Researcher: A target histidine sits where two binder helices meet the site. The target is an 8-oxo-dGDP phosphatase NUDT18-like protein from Psoroptidia: MGSSSIESIDSQINKIESILNGIITDNLDKEFLQVDYTLRQQNDESIARGIDPKVSNEFGPKIGLNVTFIVTAIIFNEQQEVLMIQEARSACAGSWYLPAGRVQPTELLETAIERAVLAESGLCFEPISIIKVESSHGNWFRFVYTGRITGGQLKTASKADEQSLQACYVNDVDNLALRSRDCLPLIEFARDYYRNGQSWHLPQLICKRYVPNLYLRLVVAVWDQKINKHRVIIAHSLSPHLPICQLNPTRSVHSTLKRFMQYIFGGNDGISNSSLVPPHKPVGLIAIEHDIANHSDQYDGLCLTLLVHCKHPDSPLHNAFTWTTLSNTGELLLAEKLSSRHKTIAHSVL

The starting minibinder is: MEEFIERLKEYRDKLYEVGADEQADITQDFIDDLKNAEPRDYAEVIYRFLERASESLWDFIEYSTNDEGFDIFDEAQMEVGDFYRENMFKI

The predicted pose of the binder on its target:
């Protein structure tokens, strides 16, 4: 039913509902031609405030040069012990940590975590879901994976190599000589997921899709008491799409979100003004898109789709945006995502 | 570490100056935690600060119009994140 016409509002509503359901459609490629809030606009705003930009309008992300993706996995056995790795590298030799690795150029994120777990523990890992994404600036990301072991043999000390000295399932991680104790809160977060997974989001992995830069896409939702449904923001500068901005590698995701919301709600004069933006709360991620760059003119991009719950606005939107409603099915999906922090992938800034 | 703590004190002072007292207090708590921590615990202390700071910045978006305070604290969080990654994430 959705669309005999290319780029109708109904067609875009179907796309939004697919994203809420964890499905990315072919028509999303056109979104990256219609970025609503570019680095150029962000830099122009900085200049207007007397602040020199620290990033080029022409930023191109490349793993190992100017963007970093880290993968880590938290894996429990049937006795609820967590898989830990004894480090081999001389600076950290003998200390324990979670299986982890840097994503290499031309490597998918799930391939990277499978490789890291195998190399460090001897075990074959099947990733099932990302449960948390951590970011620093707009160009450093850690993806926290859950999943299960499907084979292999646990690396004993007799099999030590330069990847690791050994691996072990551990009950009391706090008593290990840890490389870094930042893993403790992550383990407890993942333990809740494994124990109570039915109350969490459905399993989600990276959606394999080429992304030419680093983007933040928003589902901005407000409850409308008059119609007993949420309204969501649609951008329509060229054709209808979800609001999308370029991440700024010199700013946190918090700062980029704040400035983009200021643009959406009245940034027409090029100067952001927080007094025009309604109170809002970022809820969590509902989609993550990435694919490897296969050609020298391609980049190692990433698109994070963030659900934002907004109080009823007093101010009008920028004229490139409008409010719309979802189908009844879409409203139920949206309401479920908003019902608990566990119904979306957690995001925090490091 | 002492240079890092001195940078944190500069951020704390700027936050008090612009009336971002809650964020300045969070920064002071972090300074105190670092001074009282053993080196093996630095990463946990830093990680907990980064989580607390992230939550506080979301509260800024929801409840505050102090854009200057937001920008200062966001910059502090990013500098702490840089320190954390450079010293704790050597993979």
């Amino acid at each position: 039913m959705g669309s005999s016409s290319i780029e109708s509002i109904d067609s875009q509503i179907n796309k939004i509902e697919s994203i809420l359901n964890g499905i990315i459609t072919d028509n999303l490629d056109k979104e990256f031609l219609q970025v609503d809030y570019t680095l150029r606009q962000q830099n122009d705003e900085s200049i207007a405030r007397g602040i020199d930009p620290k990033v080029s309008n022409e930023f191109g992300p490349k793993i190992g040069l100017n963007v970093t993706f880290i993968v880590t996995a938290i894996i429990f056995n049937e006795q609820q012990e967590v898989l830990m790795i004894q480090e081999a590298r001389s600076a950290c030799a003998g200390s324990w940590y979670l299986p982890a690795g840097r994503v290499q150029p031309t490597e998918l994120l799930e391939t990277a975590i499978e490789r890291a777990v195998l190399a460090e523990s001897g075990l074959c890992f099947e990733p099932i879901s990302i449960i948390k994404v951590e970011s620093s600036h707009g160009n450093w990301f850690r993806f926290v994976y859950t999943g299960r072991i499907t084979g292999g043999q646990l690396k004993t000390a007799s099999k030590a190599d330069e990847q690791s000295l050994q691996a072990c399932y551990v009950n009391d991680v706090d008593n290990l000589a840890l490389r870094s104790r930042d893993c403790l809160p992550l383990i407890e977060f993942a333990r809740d997921y494994y124990r109570n997974g039915q109350s969490w989001h459905l399993p989600q992995l990276i959606c394999k899709r080429y992304v030419p830069n680093l983007y933040l896409r928003l589902v901005v939702a407000v409850w409308d008491q008059k119609i007993n449904k949420h309204r969501v923001i649609i951008a329509h500068s060229l054709s209808p799409h979800l609001p999308i901005c370029q991440l700024n590698p010199t700013r946190s995701v918090h700062s980029t979100l704040k400035r983009f919301m200021q643009y959406i709600f009245g940034g027409n004069d090029g100067i952001s003004n927080s007094s025009l933006v309604p109170p809002h709360k970022p809820v969590g991620l509902i989609a993550i898109e990435h694919d490897i760059a296969n050609h020298s003119d391609q980049y190692d991009g990433l698109c994070l789709t963030l659900l934002v719950h907004c109080k009823h606005p007093d101010s009008p939107l920028h004229n490139a945006f409008t409010w719309t409603t979802l189908s009844n099915t879409g409203e139920l999906l949206l309401a479920e995502k908003l019902s608990s922090r566990h119904k979306t992938i957690a995001h925090s800034v490091l | 570490m002492e240079e890092f703590i001195e940078r944190l004190k500069e951020y704390r002072d700027k936050l008090y100056e612009v009336g971002a007292d809650e964020q300045a207090d969070i920064t002071q708590d972090f300074i105190d935690d670092l001074k009282n921590a053993e080196p093996r615990d630095y990463a946990e202390v830093i990680y907990r600060f980064l989580e607390r700071a992230s939550e506080s910045l979301w509260d800024f978006i929801e409840y505050s119009t102090n854009d200057e305070g937001f920008d200062i604290f966001d910059e502090a969080q990013m500098e702490v994140g840089d320190f954390y990654r450079e010293n704790m994430f050597k993979i």

Modeller: That histidine is H254, facing binder helices 3 and 4. The binder has 91 residues, so higher numbers always mean the target. All structures and outcomes here are predicted, not measured.

Researcher: Would A43S+K90H strengthen the binder's grip?

Modeller: Yes, predicted binding strengthens, making this the incumbent. On helix 3, S43 turns simple contact with S180 into hydrogen bonds to S180 and the R181 backbone. Loop residue 90 only grazes R179 either way. Neither swap is tested alone.

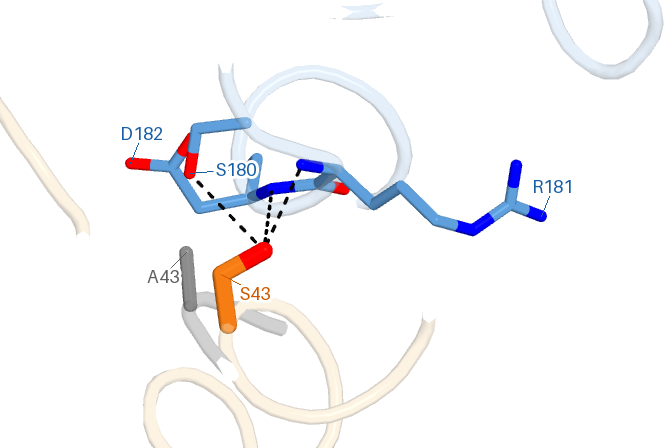
A43S beside S180, R181 and D182, with the old side chain gray, the new orange and target residues blue. The close-ups each come from a single predicted structure, whose polar contacts are dashed; the text goes by what most predictions agree on, which may be fewer bonds.

Researcher: Should Q77H go into affinity maturation?

Modeller: Yes, it boosts modelled binding and is kept. On helix 4, H77 preserves glutamine's contact and backbone hydrogen bond with V349 while also reaching H254 and L350. The ring probably fills that space better.

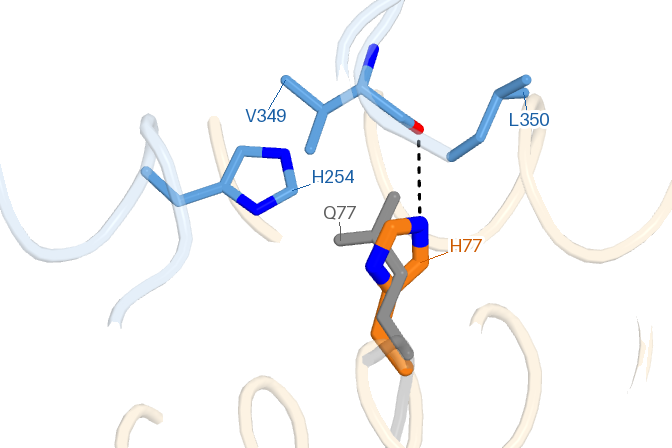
Q77H with target H254, V349 and L350.

Researcher: Does the S54H variant bind more tightly or loosely than the incumbent?

Modeller: Neither, by prediction, so the incumbent stays. On helix 3, H54 keeps serine's hydrogen bond to H254, adds packing there and against S348 and V349, and bonds to the H347 and V349 backbones. Binder H77 loses H254, perhaps offsetting this.

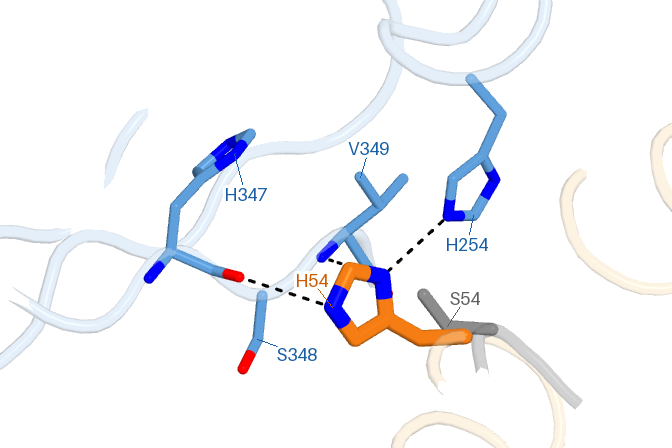
S54H with target H254, H347, S348 and V349.

Researcher: Would I61L strengthen the grip?

Modeller: No, computed binding stays roughly level, and the swap is set aside. This helix 3 leucine touches K258 and H280 as isoleucine does, adding a backbone hydrogen bond to H280 without evident benefit.

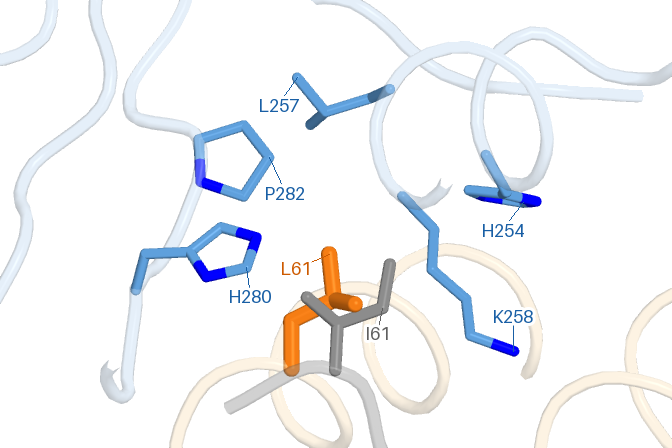
I61L with target K258, H280 and P282.

Researcher: Should D82L+Y84N go forward?

Modeller: It is optional: predicted binding seems unaffected, and the incumbent stays. Helix 4 gives up the hydrogen bonds from D82 to H137 and from Y84 to D182. The contacts don't explain why that costs so little.

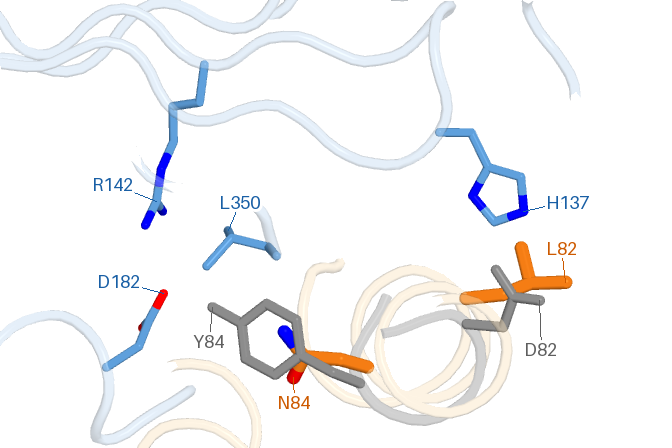
D82L+Y84N with target H137 and D182.

Researcher: Is D67Y+G81D+F89Y tighter or looser?

Modeller: Far looser, in the prediction. On helix 4, Y67 trades a salt bridge with K258 for packing, while D81 adds a hydrogen bond to S136. Loop residue Y89 leaves target I70 and bonds to R142. Binder D71 also loses its R259 bridge, so lost charge pairing may outweigh the gains.

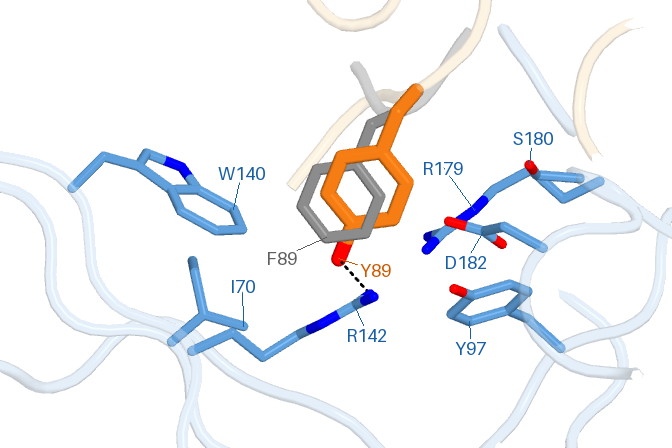
F89Y with target I70, Y97, W140 and R142.

Researcher: Would L57F+F89W strengthen the grip?

Modeller: No, it weakens the modelled grip. Position 57 on helix 3 still touches H254, but binder D74 loses its hydrogen bond there. W89 keeps target I70 and R142 but loses W140. Either larger ring could be a poor fit.

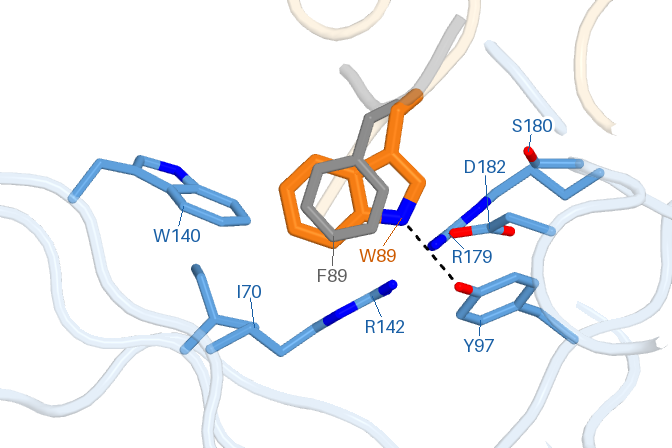
F89W with target I70, W140 and R142.

Researcher: Should R40K+D59G+D74E go into maturation?

Modeller: No, it is expected to undermine binding. On helix 3, K40 leaves a positive charge near R181, and G59 forfeits a salt bridge with K281. On helix 4, the longer E74 bonds to S252 but no longer H254. Either loss could matter.

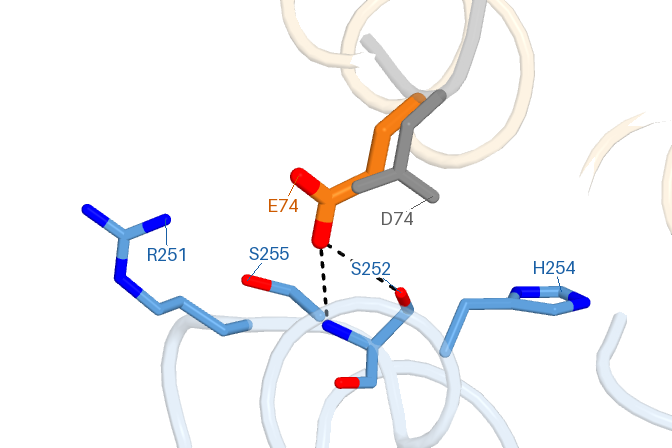
D74E with target S252, H254 and S255.

Researcher: Does S43A+S54H+I61L bind more tightly or loosely?

Modeller: More tightly, by prediction, and it becomes the incumbent. Restoring A43 exchanges serine's hydrogen bonds for contact with D182. H54 again bonds to the H347 and V349 backbones, this time with binder H77 staying against H254. L61 adds the H280 backbone bond and reaches P282. S54H and I61L each change little alone, so the gain may depend on the combination.

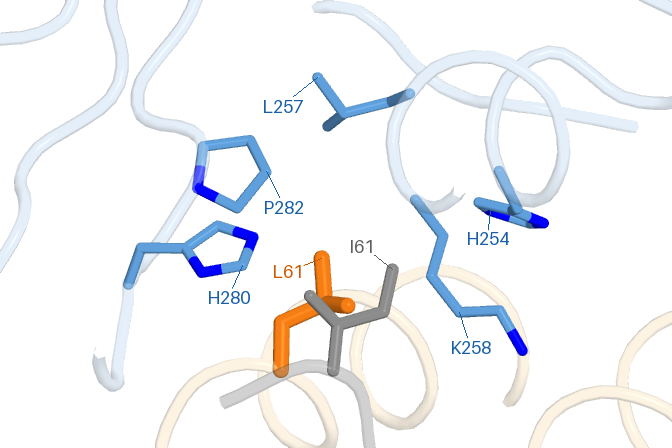
I61L with target K258, H280 and P282.

Researcher: Would D59E strengthen the grip?

Modeller: No, predicted binding hardly moves, so D59 stays. Glutamate only brushes K281 where aspartate forms a salt bridge, suggesting that bridge contributes little.

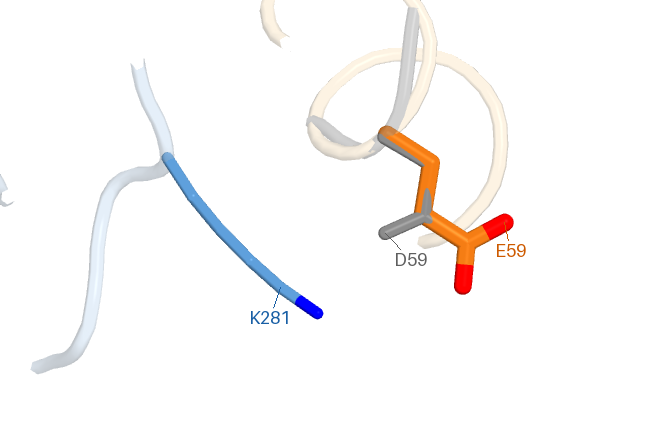
D59E with target K281.

Researcher: Should L50F+E55D+L57M go forward?

Modeller: No, it sharply undermines computed binding. Along helix 3, F50 and M57 retain the leucines' partners, L350 and H254, but the shorter D55 loses the R341 salt bridge. Binder E51 also loses its K132 bridge. Lost charge pairs or crowding could be responsible.

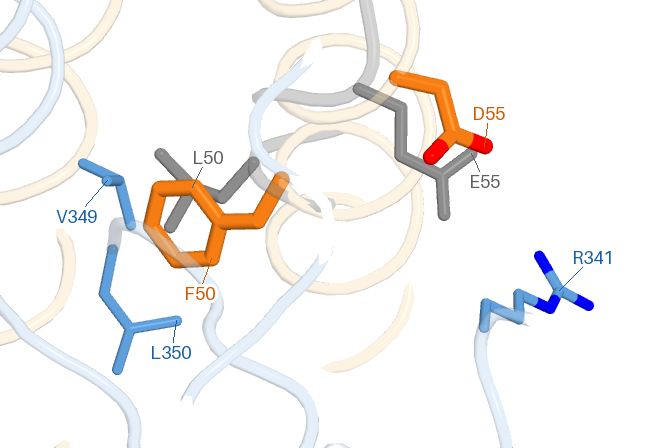
L50F+E55D with target R341, V349 and L350.

Researcher: Is R40G+D74E tighter or looser?

Modeller: Looser, as modelled. G40 removes a like charge near R181, but E74 again loses the H254 hydrogen bond. Both E74 variants suffer, hinting that aspartate's length fits best, though both also introduce a glycine that could destabilize helix 3.

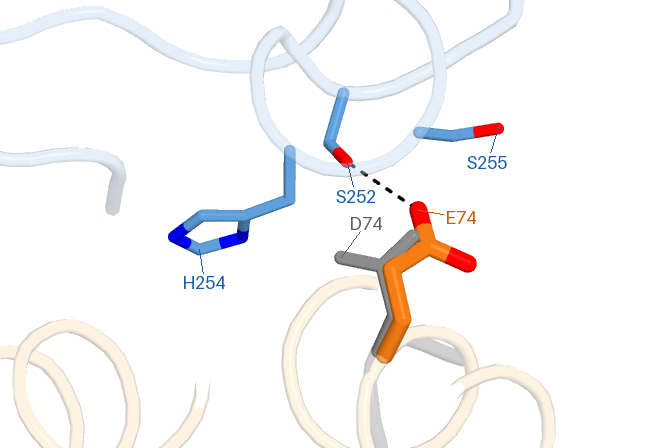
D74E with target S252, H254 and S255.

Researcher: Would L50A+F70Q+R85N strengthen the grip?

Modeller: No, the predicted grip is far weaker. A50 still touches L350. On helix 4, Q70 hydrogen-bonds to K258 but gives up the ring's contact with H254, while N85 keeps S136 and loses H137 and W140. Binder W58 also parts from V253 and L257. Thinner packing is a plausible cause.

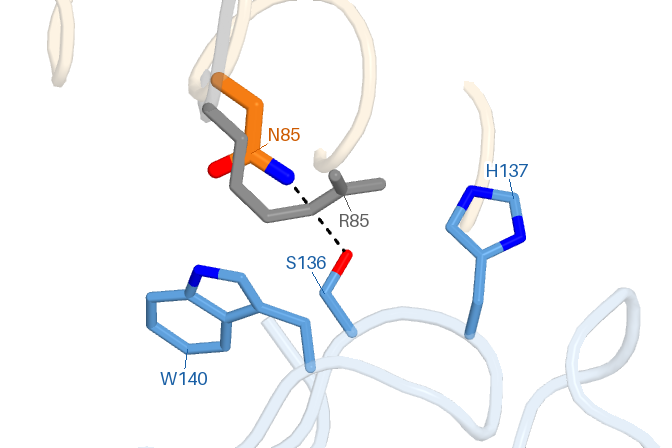
R85N with target S136, H137 and W140.

Researcher: Should R48Y go into maturation?

Modeller: It is optional: modelled binding seems unaffected, and R48 stays. Tyrosine keeps this helix 3 position against P185 but drops the E188 salt bridge, which appears dispensable.

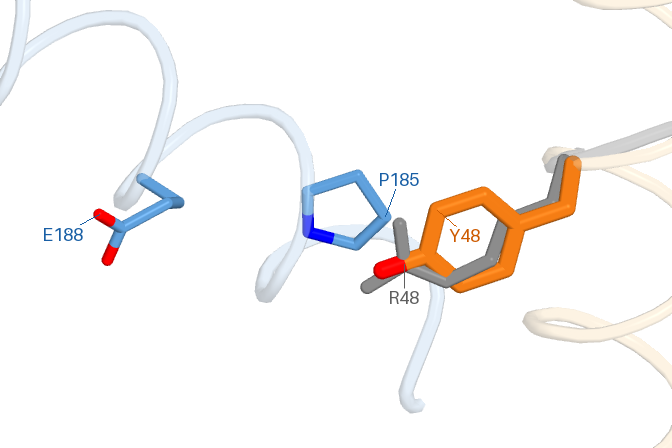
R48Y with target P185 and E188.

Researcher: Does H90I bind more tightly or loosely?

Modeller: Neither; it is expected to bind about as well, so H90 stays. The backbone hydrogen bond to target R89 survives, and another replaces the packing against R179. Backbone contacts may make this side chain less important.

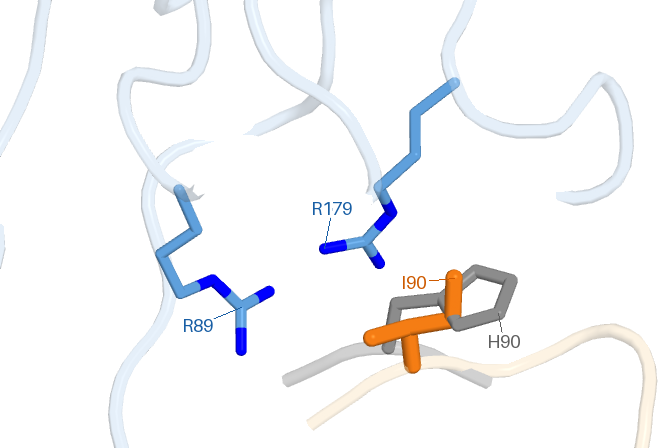
H90I with target R89 and R179.

Researcher: Would H77V strengthen the grip?

Modeller: No, it weakens predicted binding. Valine only skims V349, losing histidine's hydrogen bond to that backbone and its contacts with H254 and L350. It seems too short, and its side chain cannot hydrogen-bond.

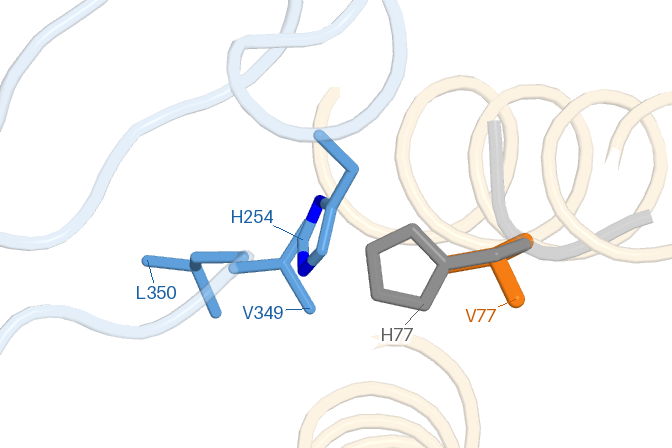
H77V with target H254, V349 and L350.

Researcher: Which design is best overall?

Modeller: The incumbent, carrying S54H+I61L+Q77H+K90H. It is predicted to bind far better than the start, with a confidently modelled interface: MEEFIERLKEYRDKLYEVGADEQADITQDFIDDLKNAEPRDYAEVIYRFLERAHESLWDFLEYSTNDEGFDIFDEAHMEVGDFYRENMFHI

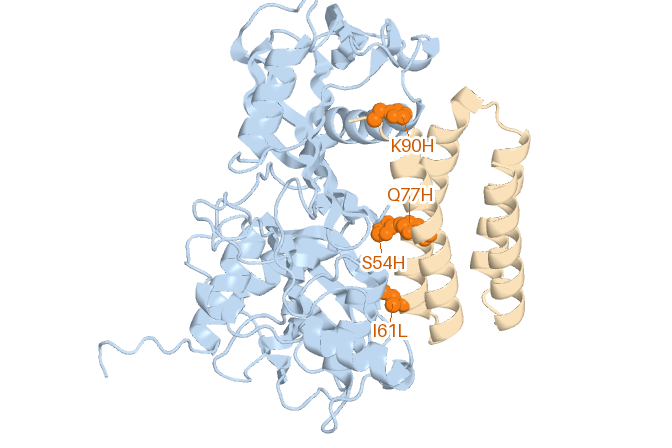
The final complex, with the target pale blue, the binder pale orange and side chains that differ from the start as orange spheres.

Researcher: What does this target want from a binder?

Modeller: The predictions favor surrounding target H254, V349 and L350 with side chains that both pack and hydrogen-bond. Binder H77 has the clearest support, beating glutamine and valine, while H54 and L61 belong to a combination that helps. Mixed variants suggest keeping a short acid at binder 74, leucines at 50 and 57, phenylalanines at 70 and 89, and a long arginine at 85 against target W140. They also suggest keeping binder acids E55 and D67 opposite R341 and K258. Binder Y47 and W58 make broad aromatic contacts but go untested.

Binder positions 48, 59, 82, 84 and 90 tolerate some change. The predictions disfavor valine at 77 and, less certainly, glycines in helix 3, glutamate at 74 and larger rings at 89.